# Fitting a minibinder to ribosomal protein uL24

A surface rich in arginine and lysine poses a chemical problem: its charged groups are flexible and well hydrated, so a partner must compensate for the water it displaces. This site on uL24, a protein of the bacterial large ribosomal subunit, mixed such residues with nonpolar side chains and accessible backbone.

Target sequence: MAQNKLHVKKGDMVVVISGKDKGKKGRVLQAFPKEGKVIVEGVNVVTKHRKATRPQKPGGIIHQEAPIHSSKVMLYCENCGRGVRYGIKILENGEKVRYCKRCNETL

Starting minibinder, 68 residues: MSLDELVFEEVKEELKEEFDPEDMREAYRAFNEETGGGADDEEDAAIWKDMLREFIKDFVKEKRRERS

Structure prediction before any mutation:
Amino acid sequence: MAQNKLHVKKGDMVVVISGKDKGKKGRVLQAFPKEGKVIVEGVNVVTKHRKATRPQKPGGIIHQEAPIHSSKVMLYCENCGRGVRYGIKILENGEKVRYCKRCNETL
Amino acid sequence: MSLDELVFEEVKEELKEEFDPEDMREAYRAFNEETGGGADDEEDAAIWKDMLREFIKDFVKEKRRERS
Repeated sequence: MAQNKLHVKKGDMVVVISGKDKGKKGRVLQAFPKEGKVIVEGVNVVTKHRKATRPQKPGGIIHQEAPIHSSKVMLYCENCGRGVRYGIKILENGEKVRYCKRCNETL
Repeated sequence: MSLDELVFEEVKEELKEEFDPEDMREAYRAFNEETGGGADDEEDAAIWKDMLREFIKDFVKEKRRERS
């Protein structure tokens, strides 16, 4: 329970594999490991009402990505052109990198 | 029994009160096509299980919307 690890992280290119946004691709804008959720650019966009806080920042209607369950996305491999599972490999310099299990390219 | 089949049986038991077994098996086949199948190790099994559970829910609900 103390280890809240997601299979994707901020900055990753991911694709939605199910639900209303299935097939959409985007970068992870924010990850919430403890909640098991992510915010993905262009995915689950909702309309919000924002109250005016001062004259230079008027309130109104904004469109903002809302969190989705991280299980709905897969890491996107540009080489394969689809969502893929990843593995971990250790480079000669000792660094760990993710690789696409479908084509073996570094992700 | 493979690790991914064990995971499916666990998810199926968790969702049996909500979804029909035949619908869940159909979703499992579609999930394997989407993901390439097979959990590689036990450390990733929890993530795989979460992915499968959510996929089944979405797949079966989407199928129900198409019927109505």

The binder faced the site with its second and third helices and the loop between them. All structures were computed, and every effect came from comparing predicted interfaces rather than from measurement. Each round made replacements in the running best, initially the starting binder.

## Round 1

Three binder residues changed: glutamate 34 to valine, aspartate 44 to glutamate and methionine 51 to glutamine. On the target, Glu34 had formed a salt bridge with Lys22 and a backbone hydrogen bond with Arg82, Asp44 had grazed Arg85, and Met51 had rested against Ser71 and Met74.

Introduced into this binder, the replacements were a predicted improvement for binding and were carried forward. Val34 kept the backbone bond and met the target's Ile17. Glu44 paired with the target's Arg85 and Lys101, and Arg85 also gained the binder's Asp40 as a partner while losing its Trp48. Gln51 lay against the target's Ile17 and Ser71 and hydrogen-bonded to His7 and the Val73 backbone. The longer acid and the new amide plausibly helped, although their contributions could not be separated from the valine's.

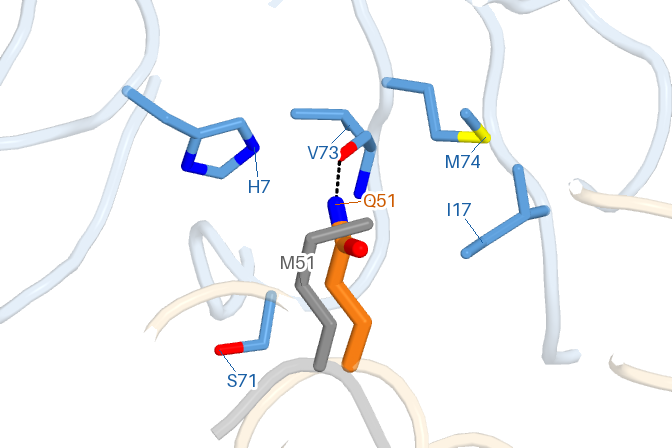
Methionine 51 to glutamine, with the old side chain gray, the new one orange, and target residues His7, Ile17, Ser71, Val73 and Met74 blue. Throughout, dashed lines are the polar contacts of just the one model drawn; some don't hold up in repeat predictions, and the text doesn't count them.

## Round 2

The replacements were phenylalanine 31 to leucine, valine 34 to isoleucine and glycine 36 to serine. Val34 had contacted the target's Ile17 and Arg82, which Phe31 and Gly36, respectively, had only brushed.

The change hurt predicted binding and was dropped. Leu31 and Ile34 behaved like their predecessors, and Ser36 hydrogen-bonded to the target's Arg102. However, the binder's Asp40 and Glu44 lost their salt bridges to target Arg85, a loss that may have outweighed the new contacts.

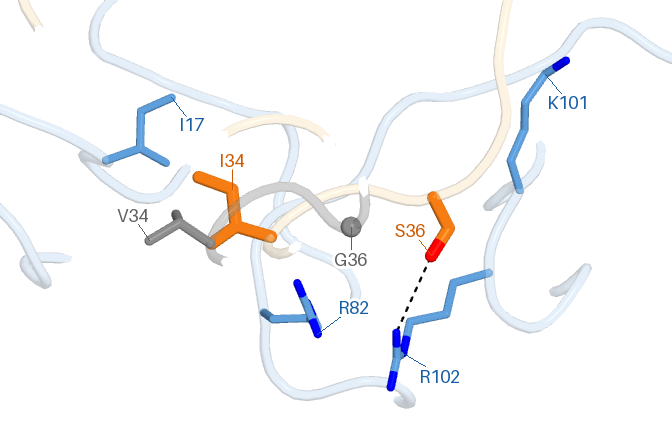
Valine 34 to isoleucine and glycine 36 to serine, with target residues Ile17, Arg82, Lys101 and Arg102.

## Round 3

The sole replacement was aspartate 40 to tyrosine. From the binder's loop, Asp40 had formed salt bridges with the target's Arg85 and Lys101.

Tyrosine, when placed in the running best, left predicted binding about where it was, and was not adopted. It lay against both basic residues and hydrogen-bonded to Arg85, which apparently made up for the missing charge.

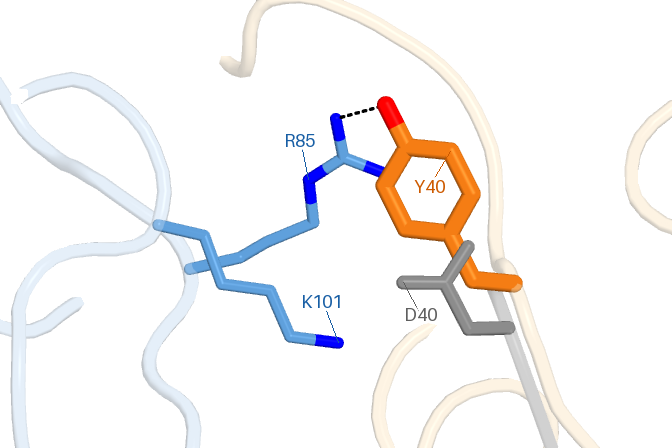
Aspartate 40 to tyrosine, beside target residues Arg85 and Lys101.

## Round 4

This round changed tryptophan 48 to methionine in the third helix. Trp48 had no persistent contact with the target in the running best.

Carrying methionine, the binder was predicted to bind far better and became the running best. Met48 made no lasting contact either, and a backbone hydrogen bond from binder Gly38 to target Arg85 disappeared. The contacts did not explain the gain; perhaps a slimmer, more flexible side chain let the helices settle differently.

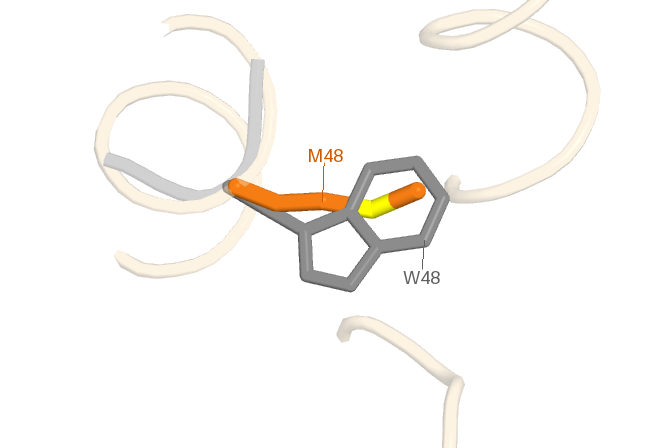
Tryptophan 48 to methionine, with no target residue near enough to be drawn.

## Round 5

Aspartate 23 to glutamate came with aspartate 50 to alanine. Asp23 had no regular partner on the target, whereas Asp50 had hydrogen-bonded to its Gln3.

When assessed, the binder outperformed the running best in the prediction, and both replacements were kept. Glu23 remained unengaged and Ala50 merely skimmed the target's Ser71. Farther along the third helix, Asp58 and Glu62 gained salt bridges to target Lys22, while contacts with target Ser18 and His69 were lost. The benefit may therefore have been indirect.

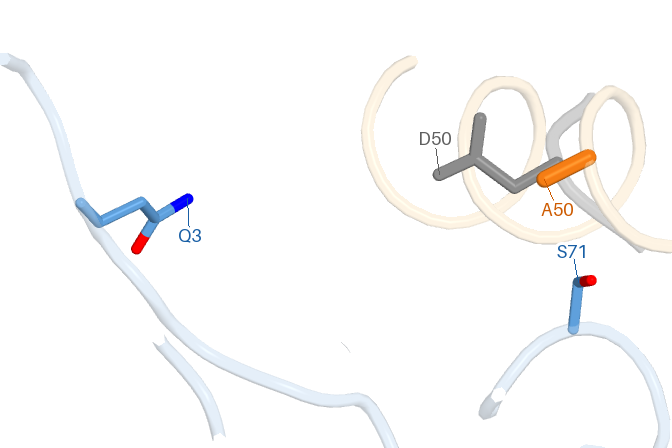
Aspartate 50 to alanine, with target residues Gln3 and Ser71.

## Round 6

The replacement was aspartate 40 to threonine, at the loop position that had paired with the target's Arg85 and Lys101.

Introduced into this binder, threonine was a large setback for predicted binding, so aspartate stayed. Thr40 hydrogen-bonded to Lys101 but no longer engaged Arg85. Short and neutral, it probably offered neither the attraction of aspartate nor the reach and broad surface of tyrosine.

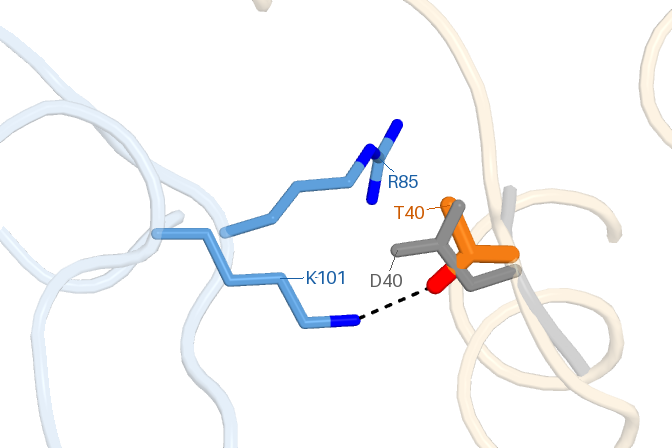
Aspartate 40 to threonine, beside target residues Arg85 and Lys101.

## Round 7

The round combined glycine 37 to glutamate, aspartate 41 to serine and phenylalanine 55 to tyrosine. Gly37 had made a backbone hydrogen bond to the target's Arg85, Asp41 had no stable partner, and Phe55 had grazed the target's Ile17 and Ser18.

The change badly hurt modelled binding and was discarded. Glu37 kept the backbone bond and paired with target Arg102, while Tyr55 settled against Ile17. As in round 2, though, contact with Arg102 coincided with the binder's Asp40 and Glu44 losing their bridges to Arg85, suggesting a poor exchange.

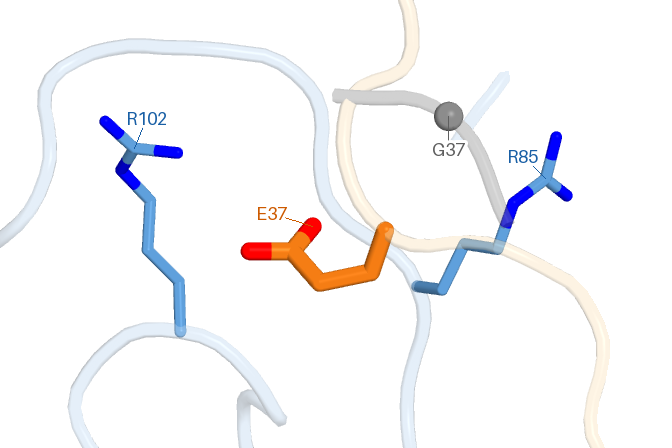
Glycine 37 to glutamate, with target residues Arg85 and Arg102.

## Round 8

Glutamine 51 to threonine was tried alone. Gln51 had lain against the target's Ile17 and Ser71 while hydrogen-bonding to its Val73 backbone.

Threonine, when placed in the running best, shifted computed binding very unfavorably and was rejected. Of those contacts, Thr51 retained only Ile17. It was probably too short to reach the backbone, and its branching may also have suited the helix less well.

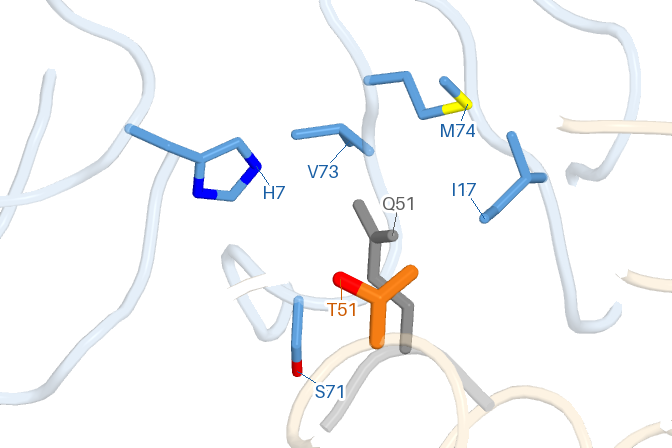
Glutamine 51 to threonine, among target residues His7, Ile17, Ser71, Val73 and Met74.

## Round 9

The replacements were glutamate 44 to valine, glutamine 51 to methionine and glutamate 54 to alanine. On the target, Glu44 had bridged Arg85 and Lys101, Gln51 had engaged Ile17, Ser71 and Val73, and Glu54 had brushed Ser18 and Ser71.

Carrying all three, the binder was expected to bind far worse than the running best, which stood. It could not be placed reliably on the target, so its contacts were unknown. Removing both the charge at 44 and the amide at 51 was a plausible cause.

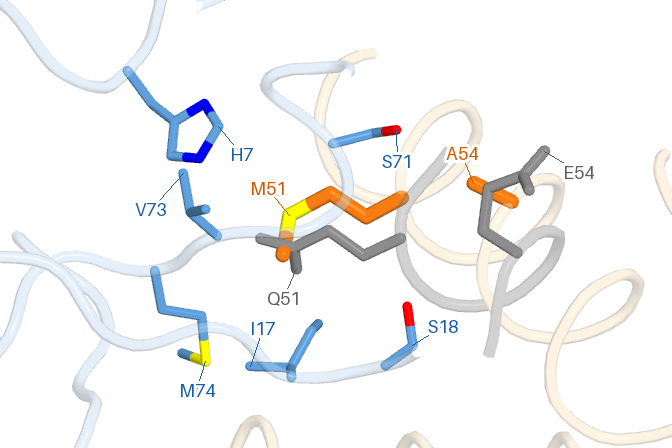
Glutamine 51 to methionine and glutamate 54 to alanine, with target residues His7, Ile17, Ser18, Ser71, Val73 and Met74.

## Round 10

This round changed glutamate 44 to tryptophan. Glu44 had lain along the target's Arg85, forming salt bridges with it and Lys101.

On assessment, the binder underperformed the running best in predicted binding and was set aside. Trp44 covered the target's Arg85 and Tyr86 and hydrogen-bonded to the Tyr86 backbone. Added surface apparently could not replace a negative charge between two cations.

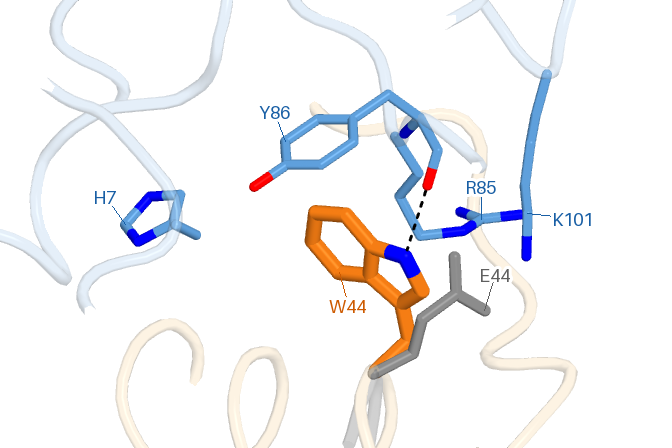
Glutamate 44 to tryptophan, with target residues His7, Arg85, Tyr86 and Lys101.

## Round 11

The third helix received glutamate 44 to aspartate, phenylalanine 55 to leucine and aspartate 58 to glutamate. On the target, Glu44 had paired with Arg85 and Lys101, Phe55 had skimmed Ile17 and Ser18, and Asp58 had held Lys22 and the Gly19 backbone.

Introduced together, these were a large predicted setback for binding and were not retained. Asp44 kept both salt bridges but no longer lay along Arg85, and Leu55 only grazed Ser18. Glu58 turned to target Lys72, and binder Glu62 also let go of Lys22. With every charge preserved, side-chain length and shape seemed responsible, though no single replacement could be blamed.

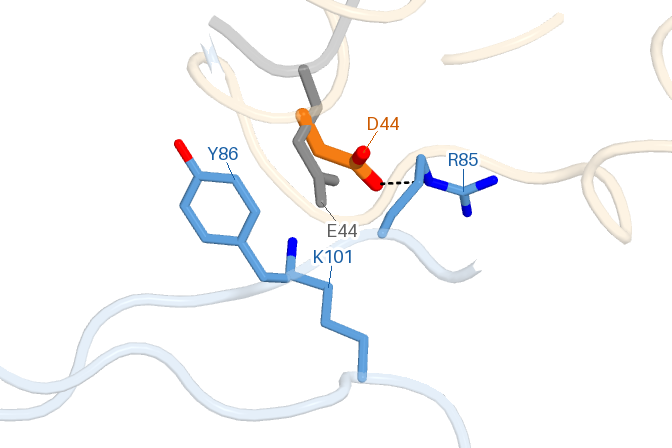
Glutamate 44 to aspartate, with target residues Arg85, Tyr86 and Lys101.

## Round 12

The replacement was alanine 50 to glutamate, at a position in only glancing contact with the target's Ser71.

The change was neutral for predicted binding, and alanine remained. Glu50 was just as peripheral, which probably explained the tolerance. Meanwhile the binder's Asp58 exchanged target Lys22 for contacts with Ser18 and Gly19.

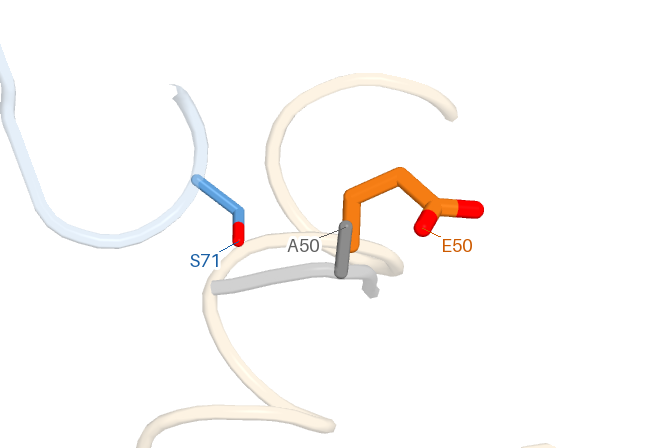
Alanine 50 to glutamate, beside target residue Ser71.

## Round 13

The round combined aspartate 20 to serine, proline 21 to glutamate and glutamate 62 to lysine. Only Glu62 had engaged the target, through a salt bridge with Lys22.

These replacements, when placed in the running best, left modelled binding essentially unchanged and were not kept. None of the new residues held the target, and binder Asp58 lost Lys22 too. The bridges to that lysine thus seemed dispensable, as solvent-exposed ion pairs often are.

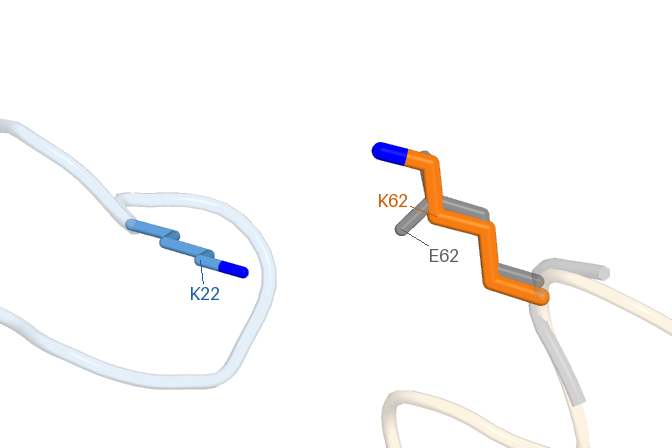
Glutamate 62 to lysine, with target residue Lys22.

## Round 14

The replacements were isoleucine 47 to threonine, glutamine 51 to phenylalanine and glutamate 62 to tyrosine. On the target, Ile47 had leaned on His7, Gln51 had contacted Ile17, Ser71 and Val73, and Glu62 had paired with Lys22.

Carrying these, the binder was predicted to bind far worse than the running best and was discarded. No dependable arrangement of the complex emerged. Phenylalanine could not have supplied glutamine's hydrogen bond, but the other replacements may have contributed.

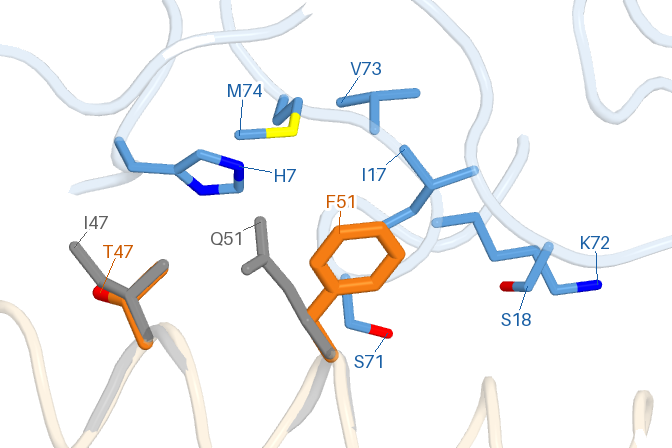
Glutamine 51 to phenylalanine and isoleucine 47 to threonine, overlaid on the earlier design's pose, with target residues His7, Ile17, Ser18, Ser71, Lys72, Val73 and Met74.

## Round 15

Aspartate 40 to asparagine accompanied glutamate 44 to leucine. Both acids had formed salt bridges with the target's Arg85 and Lys101.

When assessed, the binder fell far short of the running best in computed binding and was dropped. Asn40 found no lasting partner, and Leu44 simply rested on Lys101. The binder's Asp41 picked up Lys101, and its Met48 and Gln51 reached Arg85, but these contacts apparently could not substitute for the paired acids.

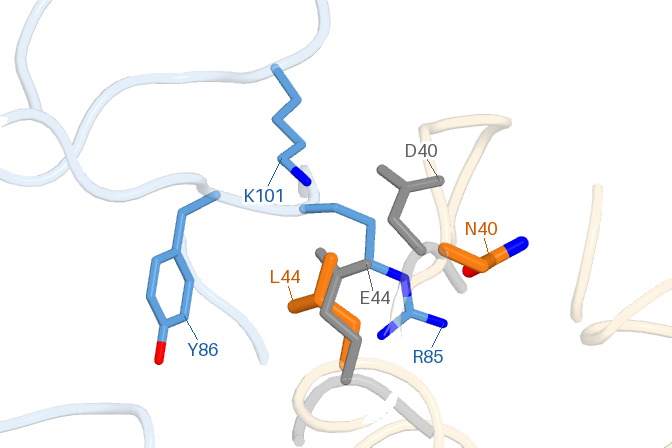
Glutamate 44 to leucine and aspartate 40 to asparagine, with target residues Arg85, Tyr86 and Lys101.

## Round 16

Glutamate 62 to aspartate shortened an acid that had paired with the target's Lys22.

Introduced into this binder, aspartate was a neutral change for predicted binding, and glutamate stayed. Asp62 preserved the salt bridge, although round 13 had already suggested that little depended on it.

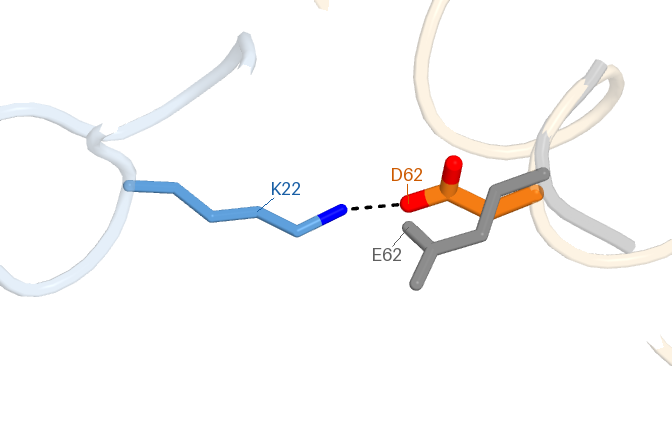
Glutamate 62 to aspartate, beside target residue Lys22.

## Round 17

The replacements were aspartate 40 to leucine, glutamate 44 to glutamine and glutamate 62 to leucine. The first two acids had bridged the target's Arg85 and Lys101, and the third its Lys22.

The change hurt predicted binding and was not adopted. Leu40 lay against Arg85, Gln44 touched target Tyr86 and hydrogen-bonded to its backbone, and Leu62 was unengaged. Lost charge pairing at 40 and 44 was the likely cost, perhaps softened by the new contacts.

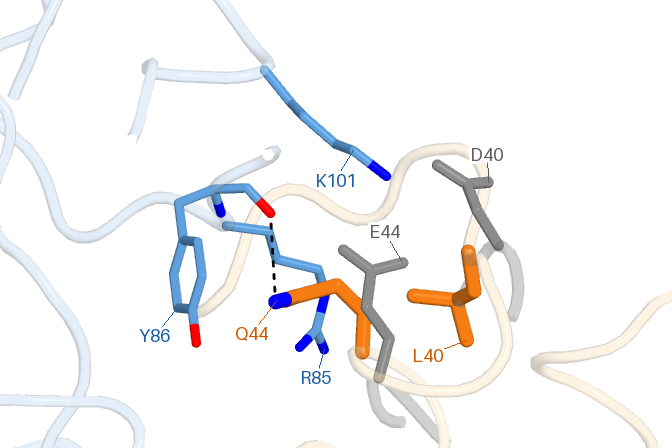
Glutamate 44 to glutamine and aspartate 40 to leucine, with target residues Arg85, Tyr86 and Lys101.

## The resulting design and the target's preferences

The best design came from round 5 and was predicted to bind far better than the start, with a confidently modelled interface. It carried six new residues: Glu23, Val34, Glu44, Met48, Ala50 and Gln51.

Final sequence: MSLDELVFEEVKEELKEEFDPEEMREAYRAFNEVTGGGADDEEEAAIMKAQLREFIKDFVKEKRRERS

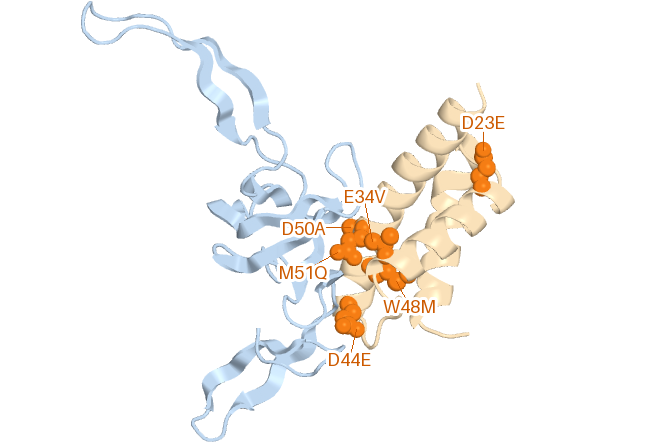
The whole final complex, with the target pale blue, the binder pale orange and side chains that differ from the start as orange spheres.

The predictions favored two anchors. One was the binder's Asp40 and Glu44, both facing the target's Arg85 and Lys101. Position 44 did best with a long acid, while position 40 also accepted tyrosine, which still reached both partners. The other was Gln51, long and polar enough to lie against target Ile17 and Ser71 while bonding to the Val73 backbone. Around these, binder Val34, Thr35 and Ile47 covered target Ile17, Met74 and His7, respectively, and backbone hydrogen bonds held target Arg82 and Arg85.

Methionine was strongly preferred to tryptophan at binder position 48, despite making no steady contact, whereas position 62 tolerated even charge reversal. The predictions disfavored threonine at 40 or 51, designs lacking the acid at 44, and combinations that reached the target's Arg102 while giving up the anchoring salt bridges to its Arg85.